# Mutations at the interface of a nanobody designed against Cas2

Target, the CRISPR-associated endoribonuclease Cas2: MYLIVVYDVDVSRVNSVRKTLRQFLNWIQNSVFEGELAESDFLELKDRLKKITKGEDSIIFFKFKAKYSFEKIIVGKDKSPVDNLI

Starting nanobody (VHH): QVQLVESGGGLVQAGGSLRLSCAASGFTSRLKFFWWYRQAPGKEREWVAAILTDDTVTWYADSVKGRFTISRDNAKNTVYLQMNSLKPEDTAVYYCNVYLIGRPRGVLEYWGQGTQVTVSA

Predicted structure:
């Protein structure tokens, strides 16, 4: 599968998150990694990231299937309800 | 409030070109991840292209690589989709979508109303 990972993680944890992602994916820019992973490696990556992040962190996986669809998977804080207080 | 407005759709002959625009308003300083999707009648919505607006990274579906180009104008908060070498199979309603990524609220998602693209044989 092909993944795009975008994250916003507290400065105290960002180095650990980047080091973990670098073991599985290619660093593209500041908060972006991407690359191809087997399903077992993706599950391991998710598990490792859950252990080193907190509920205030946001990590989004965009998982590309064969050409027509993808799944969105969030590790850490899920997206809020529709909220215009931003 | 966040609003997305698509424009630039229309009727075009096969082989022709169109440029779609997605004008965005109401944003914060959050990281913005813009997507174009399309949906043909009786089919599931599918992604087409994506751009991370604070970076220069873009993504394309295999069906549109080499024909479509996503770009942005940060000063106008506008994302574009240049569609060249259009085919009848590109006929769909095209939707702009944005993910706002940041703390403390995590990820927020917004959609536009869509713009019709029709490619005649």
């Amino acid at each position: 599968m092909y993944l795009i990972v975008v994250y916003d993680v507290d400065v105290s944890r960002v180095n650990s998150v980047r080091k973990t992602l670098r073991q599985f994916l290619n660093w593209i820019q500041n908060s972006v990694f991407e690359g191809e992973l087997a399903e077992s490696d993706f599950l391991e990556l998710k598990d490792r990231l859950k252990k080193i992040t907190k509920g205030e962190d946001s990590i989004i996986f965009f998982k590309f299937k064969a050409k027509y669809s993808f799944e969105k998977i969030i590790v850490g804080k899920d997206k809020s309800p529709v909220d215009n207080l931003i | 409030q966040v609003q997305l407005v698509e424009s630039g759709g229309g009727l075009v002959q096969a082989g022709g070109s169109l440029r779609l625009s997605c004008a965005a308003s109401g944003f914060t300083s959050r990281l913005k991840f813009f997507w174009w999707y399309r949906q043909a009648p009786g089919k599931e919505r599918e992604w087409v292209a994506a751009i991370l607006t604070d970076d220069t990274v873009t993504w394309y579906a295999d069906s549109v690589k080499g024909r479509f180009t996503i770009s942005r104008d940060n000063a106008k908060n506008t994302v574009y989709l240049q569609m060249n070498s259009l085919k009848p199979e590109d006929t769909a309603v095209y939707y702009c979508n944005v993910y706002l990524i940041g703390r403390p609220r995590g990820v927020l998602e917004y959609w536009g109303q869509g713009t019709q693209v029709t490619v005649s044989a």

The site lay on a β-sheet of Cas2, where Ile4, Val6, Val32, Ile60, Phe62 and Phe64 formed a hydrophobic face bordered by the acidic Asp8, Asp10, Glu34 and Glu56. The starting nanobody covered it with all three CDRs and framework Trp47. Residues are numbered sequentially along each chain, without an antibody numbering scheme.

Every structure was predicted and every statement about binding inferred from those predictions, with nothing measured. In each round, a script mutated the best design so far, called the parent, and the variant was compared with it. Mutations always refer to the nanobody.

## The hydrophobic face and its rim

Round 1 introduced D55A+Y99E+G106R. In the parent, Tyr99 of CDR3 rested on Cas2 Phe62, while Asp55 of CDR2 grazed the target's Gln29 and Val32, and Gly106 its Ser58. The model judged the variant less likely to bind and could not place it with confidence. A carboxylate against Phe62 was a plausible cause, although the three mutations could not be separated.

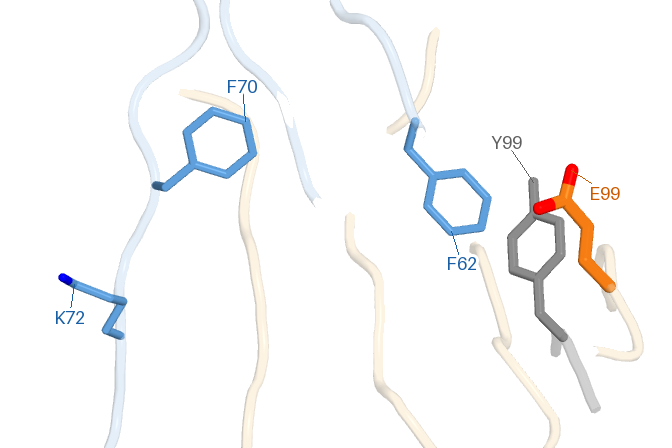
Y99E near Cas2 Phe62, Phe70 and Lys72, with the old side chain in gray, the new one in orange and target residues in blue. Each close-up shows one of several predicted models, with close polar atoms joined by dashes; only those that persist from model to model count as bonds in the text.

Round 2 tested F33M in CDR1, where the phenylalanine lay against Cas2 Val6 and Phe62. The predicted likelihood of binding was about the same, and the parent was kept. In a shifted pose, the methionine met the target's Ile4 and Phe62, and nanobody Val107 reached target Ile74. A flexible hydrophobic side chain apparently served as well as the ring.

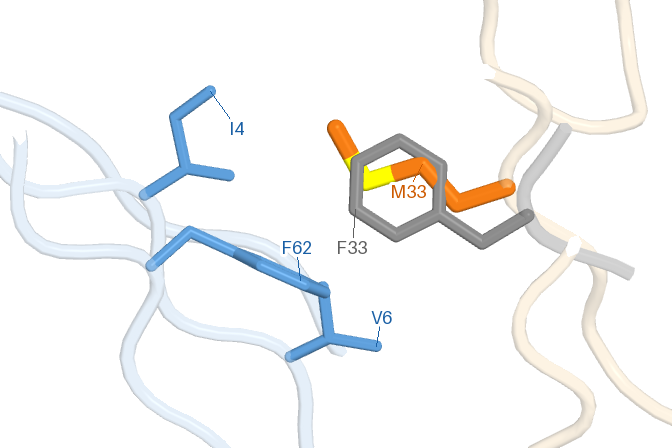
F33M with target Ile4, Val6 and Phe62.

Round 3 combined F33M+D55E+L108E. Phe33 covered Cas2 Val6 and Phe62, Asp55 only brushed its Gln29 and Val32, and Leu108 of CDR3 had no steady partner. This variant was more likely to bind, by the model, and became the parent. The pose shifted, with Met33 still on target Phe62. Glu55 packed on target Gln29 and hydrogen-bonded to Ser31 and the backbone of Asn30 and Ser31. Glu108 lay against target Lys79, while Val107 gained contact with Ile74 and backbone hydrogen bonds to Lys77 and Lys79. Since F33M alone had been neutral, the gain probably involved one or both glutamates.

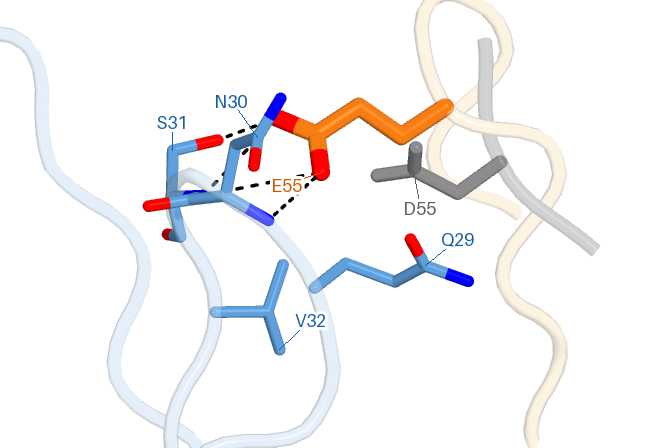
D55E beside Cas2 Gln29, Asn30, Ser31 and Val32.

In round 4, Y99W replaced a tyrosine that now packed on Cas2 Ile60, Phe62 and Lys72 and hydrogen-bonded to that lysine. The model found the variant about as likely to bind, so the tyrosine stayed. Tryptophan retained the packing on Ile60 and Phe62, but its contact with Lys72 was lost, as was the salt bridge from nanobody Glu109 to that residue. Aromatic cover of the sheet may have mattered more than these polar contacts.

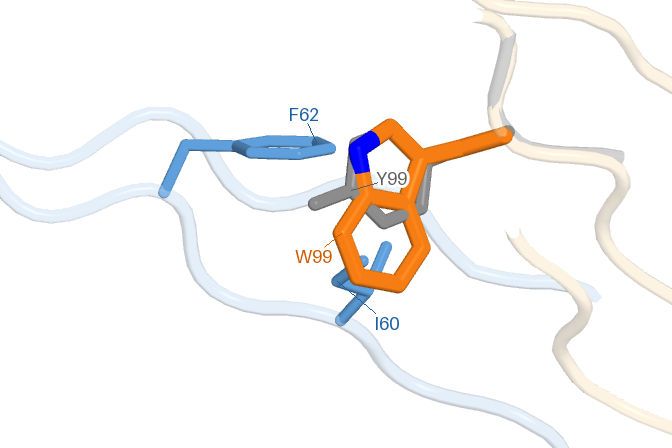
Y99W with target Ile60 and Phe62, the old binder superposed on the new pose.

Round 5 made W35L+E55Y+G102Y. Trp35 of CDR1 sat on Cas2 Phe62 and Phe64, Glu55 bonded to its Asn30–Ser31 loop, and Gly102 of CDR3 skimmed its Asp8 and Ser58. Binding was predicted to be less likely. Leu35 made no steady contact, Tyr55 packed on target Asn30 and Val32 without the hydrogen bonds, and Tyr102 hardly reached Ser58. The pose moved, and Val107 lost its backbone bonds to target Lys77 and Lys79. Losing either the large ring or the polar anchor could have been responsible.

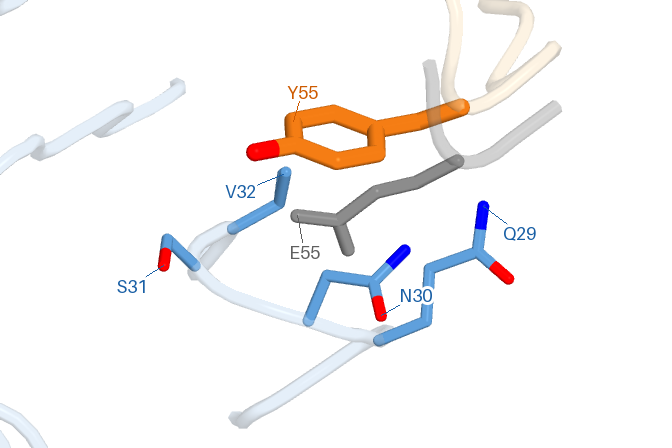
E55Y alongside target Gln29, Asn30, Ser31 and Val32.

Round 6 brought in L31S+Y99K+G106N. Leu31 of CDR1 touched Cas2 Val6, Tyr99 spanned its Ile60, Phe62 and Lys72, and Gly106 lay lightly against its Ser58 and Lys77. The result was less likely to bind in the model. Ser31 of the nanobody had no steady partner, Lys99 packed on target Phe62 and Phe70, and Asn106 grazed Ser80. In the altered pose, Val107 again lost backbone bonds to target Lys77 and Lys79. Polar replacements probably covered the hydrophobic face less well.

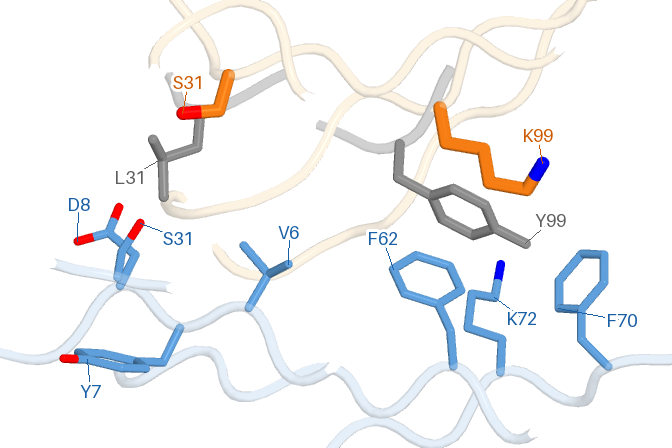
Y99K and L31S with target residues including Val6, Ser31, Phe62, Phe70 and Lys72.

Round 7 examined W59V+I101A+E109F. Trp59 of CDR2 packed on Cas2 Ile4 and Val32 and hydrogen-bonded to Glu34. In CDR3, Ile101 covered target Val6 and Ile60, and Glu109 formed a salt bridge with Lys72 and a backbone bond to Ser80. The variant was far less likely to bind, by the model, and no reliable pose emerged. Shrinking two side chains on the sheet while removing a charge pair presumably cost too much, though the share of each was unknown.

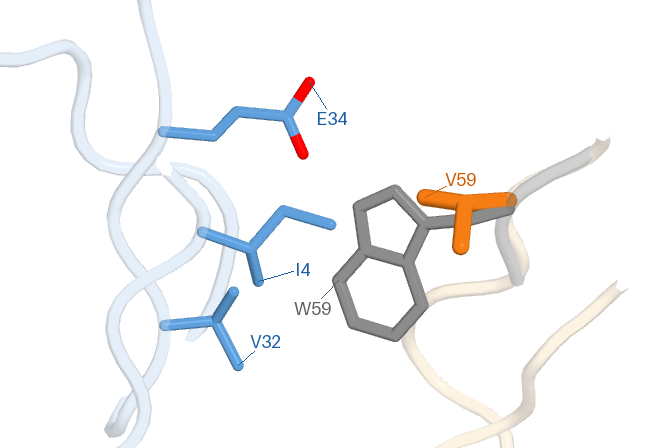
W59V with target Ile4, Val32 and Glu34, the variant superposed on the earlier design's pose.

Round 8 changed Y99L alone, replacing the ring that lay on Cas2 Ile60, Phe62 and Lys72. The model rated binding less likely and gave no confident placement. Because tryptophan had been tolerated, this suggested that position 99 needed a broad aromatic surface, beyond hydrophobicity alone.

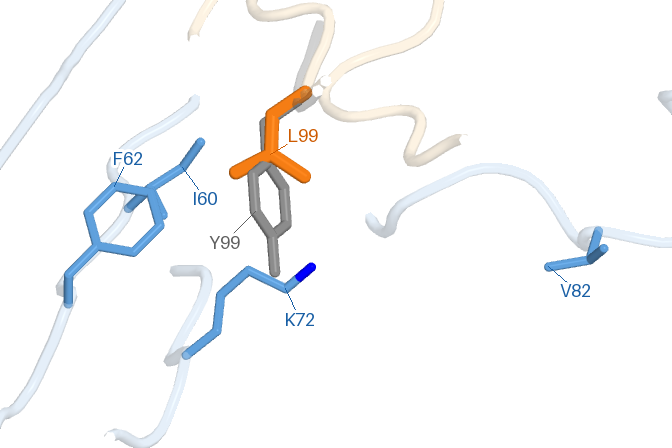
Y99L near target Ile60, Phe62, Lys72 and Val82.

## CDR3 and CDR2 at the flanking loops

Round 9 altered CDR3 with R103F+G106D+V107W. Arg103 formed a salt bridge with Cas2 Asp10, made a backbone bond to Asp8 and packed on Glu56. Gly106 brushed target Ser58 and Lys77, while Val107 touched Ile74 and bonded to the backbone of Lys77, Lys79 and Ser80. This design was predicted to be less likely to bind, and its pose was unresolved. Removing a positive charge from the acidic patch or crowding the Lys77 loop could each have explained that.

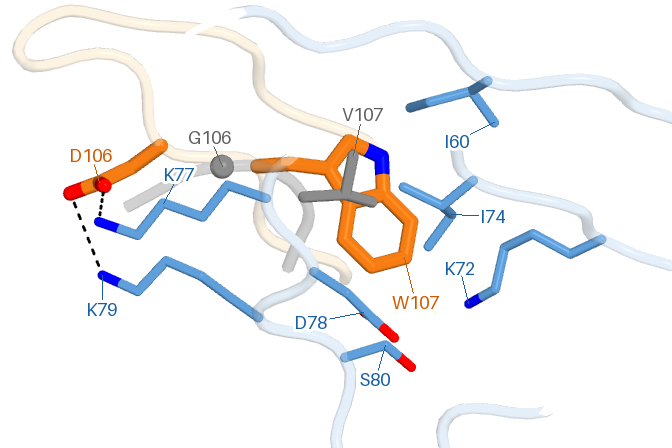
V107W and G106D with target residues including Ile60, Ile74, Lys77 and Lys79.

Round 10 tested T56G, at a CDR2 threonine with no steady target contact. By the model, the variant was more likely to bind, and it became the parent. The glycine made no steady contact either, and Val107 lost its backbone bond to target Lys79, so the contacts did not explain the gain. Glycine may have eased the turn next to nanobody Glu55.

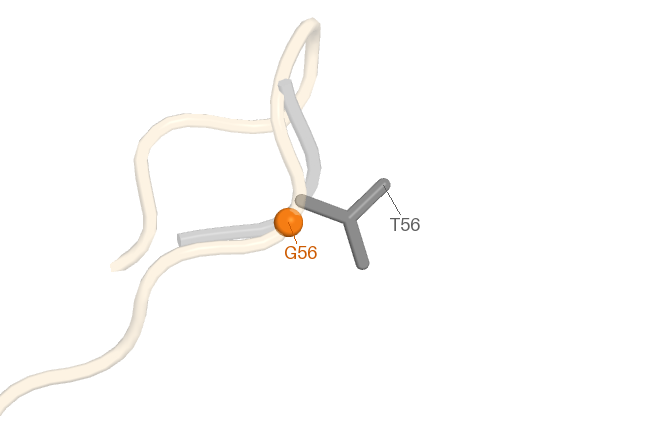
T56G, with no target residue close enough to be drawn.

Round 11 introduced V57I+G102S+V107I. Val57 of CDR2 rested on Cas2 Ile28 and Gln29, Gly102 skimmed its Asp8 and Ser58, and Val107 touched its Ile74. Binding became less likely in the prediction. Ile57 and Ser102 kept the old partners, while Ile107 packed on target Ser58, Ile60 and Ile74 and bonded to the backbone of Lys77, Lys79 and Ser80. However, the pose shifted, nanobody Leu52 left target Val6, and Glu55 lost its bonds to the Asn30 and Ser31 backbone. The losses in CDR2 may have outweighed the gains in CDR3.

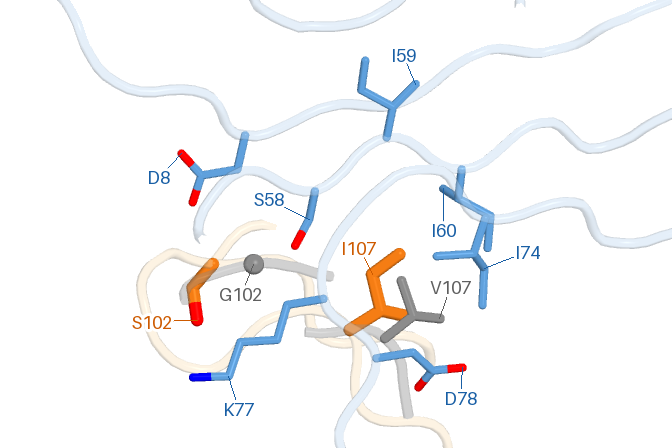
V107I and G102S with target residues including Asp8, Ser58, Ile60 and Ile74.

Round 12 combined S29A+P104E+V107I. Ser29 of CDR1 had no steady partner, Pro104 grazed Cas2 Lys77, and Val107 packed on its Ile74. The model found this variant more likely to bind, and it was carried forward. Ala29 stayed clear of the target, Glu104 formed a backbone hydrogen bond with target Glu56, and Ile107 packed on Ser58, Ile60 and Ile74, with backbone bonds to Lys77 and Lys79. Nanobody Trp47 and Gly102 gained backbone bonds to target Tyr68 and Ser58, respectively, and Leu31 met target Ser31. Replacing proline freed a backbone amide and isoleucine filled more space, but neither effect was isolated.

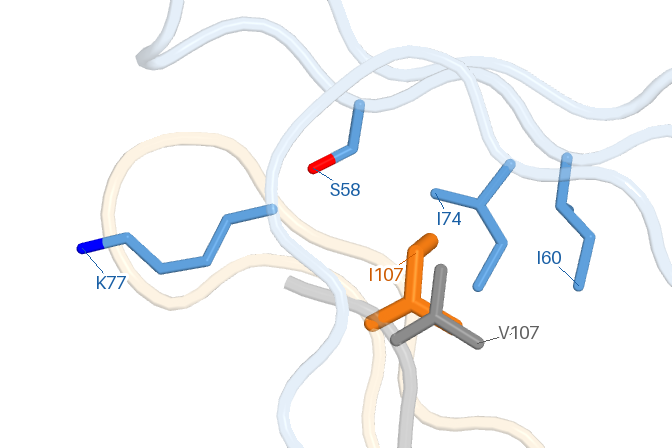
V107I with Cas2 Ser58, Ile60, Ile74 and Lys77.

## The Gln29–Ser31 loop and the rim near Ser58

Round 13 made E55L+G102L+E104H. Glu55 packed along Cas2 Gln29 to Ser31 and hydrogen-bonded to Asn30 and Ser31, while the backbones of Gly102 and Glu104 bonded to target Ser58 and Glu56. The variant was far less likely to bind, according to the model. Leu102 and His104 preserved those backbone bonds, but Leu55 touched only target Gln29, and Arg103 lost its backbone bond to Asp8. Leucine's inability to accept the loop's hydrogen bonds was a likely contributor.

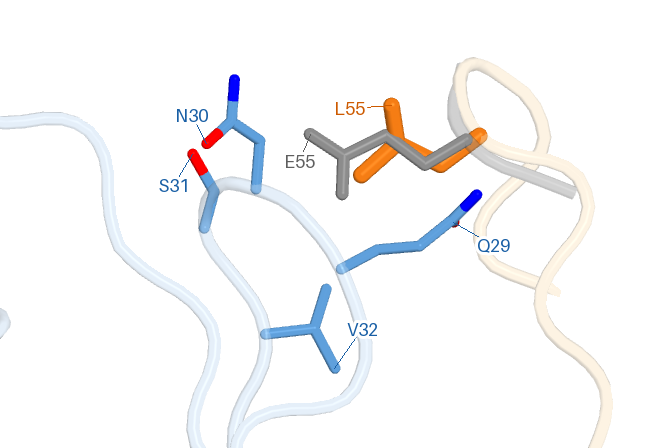
E55L beside target Gln29, Asn30, Ser31 and Val32.

Round 14 applied E55D alone, shortening the side chain that bonded to Cas2 Asn30 and Ser31. The predicted chance of binding fell. Asp55 packed only on target Gln29 and made no hydrogen bonds, and elsewhere nanobody Ile107 lost its backbone bond to target Lys77. With the charge unchanged, the result pointed to the reach of glutamate's extra methylene.

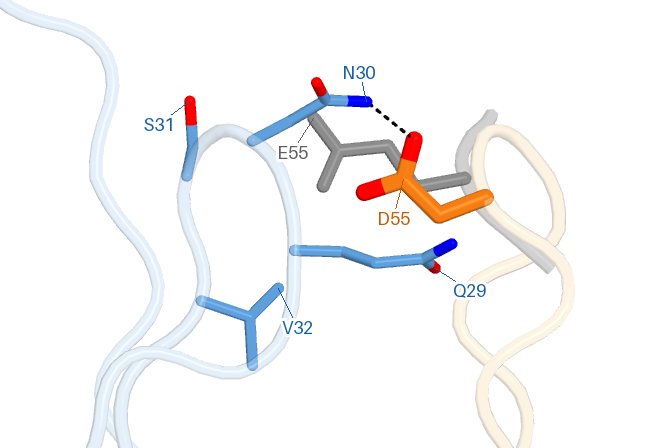
E55D with Cas2 Gln29, Asn30, Ser31 and Val32.

Round 15 tested L52Y+G102R+I107W. Leu52 of CDR2 sat on Cas2 Val6, Gly102 bonded to its Ser58, and Ile107 packed on its Ser58, Ile60 and Ile74 while pairing with the Lys77 loop. The model considered binding far less likely and settled on no confident pose. All three replacements were larger, suggesting crowding.

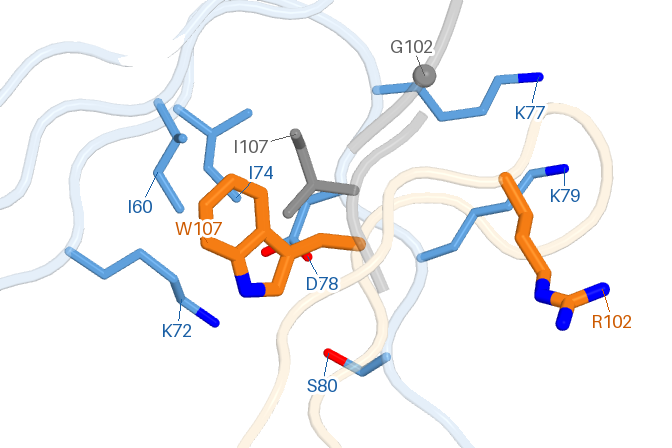
I107W and G102R with target residues including Ile60, Ile74, Lys77 and Lys79, the variant superposed on the earlier design's pose.

Round 16 introduced E55D+V57I+G102S. Glu55 gripped the Cas2 Asn30–Ser31 loop, Val57 lay on target Ile28 and Gln29, and Gly102 bonded to target Ser58. This variant was less likely to bind, by the model. Asp55 hydrogen-bonded only to target Asn30, Ile57 moved onto Gln29 and Val32, and Ser102 kept the backbone bond. Nanobody Trp47 lost its bond to target Tyr68. Given round 14, the shorter acid could have accounted for the decline by itself.

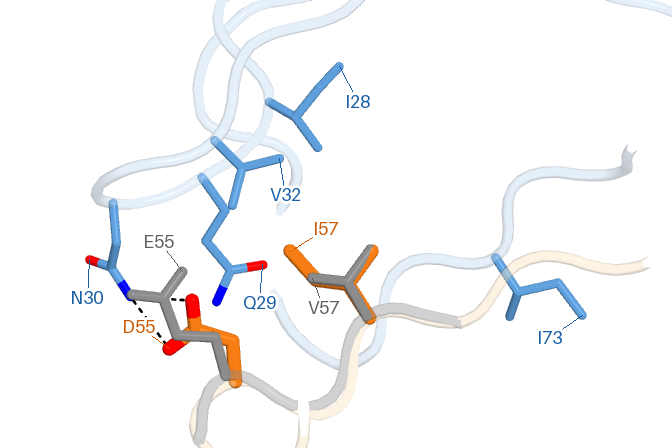
E55D and V57I with target Ile28, Gln29, Asn30 and Val32, the old binder superposed on the new pose.

Round 17 combined L31E+L52V+E104L. Leu31 touched Cas2 Ser31, Leu52 packed on its Val6, and Glu104 bonded to the backbone of its Glu56. The prediction marked the variant as less likely to bind. In a shifted pose, Glu31 hydrogen-bonded to target Asn30, Val52 moved to Gln29 and Val32, and Leu104 had no steady contact. Nanobody Met33 traded target Phe62 for Ile4, and the framework lost contacts with target Tyr68. The new polar bond apparently did not offset this rearrangement.

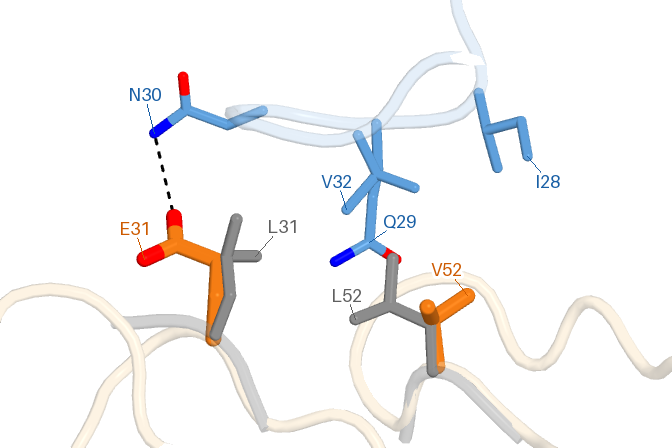
L31E and L52V with target Ile28, Gln29, Asn30 and Val32, the old binder superposed on the new pose.

## The complete interface

The best design came from round 12 and carried S29A+F33M+D55E+T56G+P104E+V107I+L108E. By the model, it was far more likely to bind than the starting nanobody, although its predicted interface was only moderately confident.

Final nanobody: QVQLVESGGGLVQAGGSLRLSCAASGFTARLKMFWWYRQAPGKEREWVAAILTDEGVTWYADSVKGRFTISRDNAKNTVYLQMNSLKPEDTAVYYCNVYLIGRERGIEEYWGQGTQVTVSA

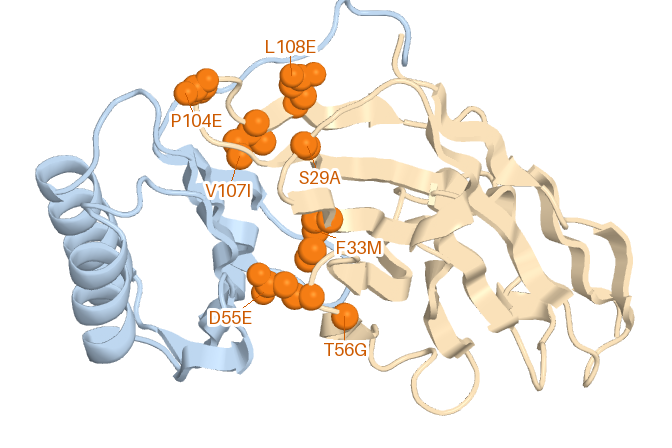
The final complex, with Cas2 in pale blue, the nanobody in pale orange and side chains that differ from the start as orange spheres.

The predictions favored broad hydrophobic cover of the Cas2 sheet. Nanobody position 99 needed an aromatic ring, tyrosine or tryptophan, over target Ile60 and Phe62, while position 33 accepted methionine or phenylalanine. Trp35 and Trp47 covered target Phe64, Trp59 covered Ile4 and Val32, and Leu52 and Ile101 covered Val6, although none of these was mutated alone.

At the rim, the model preferred glutamate at position 55, long enough to hydrogen-bond to target Asn30 and Ser31, with glycine next to it at 56. In CDR3 of the best design, Arg103 faced the target's Asp8 and Asp10, Glu108 and Glu109 faced its Lys79 and Lys72, and Glu104 paired with the backbone of its Glu56. A branched aliphatic residue at 107 packed on target Ile74 while bonding to the backbone of the Lys77 loop.

The predictions argued most directly against leucine at 99 and aspartate at 55. On the weaker evidence of combined mutations, they also disfavored smaller or charged residues over the sheet, nonpolar or aromatic residues at 55, tryptophan at 107, and replacement of Gly102 or Gly106.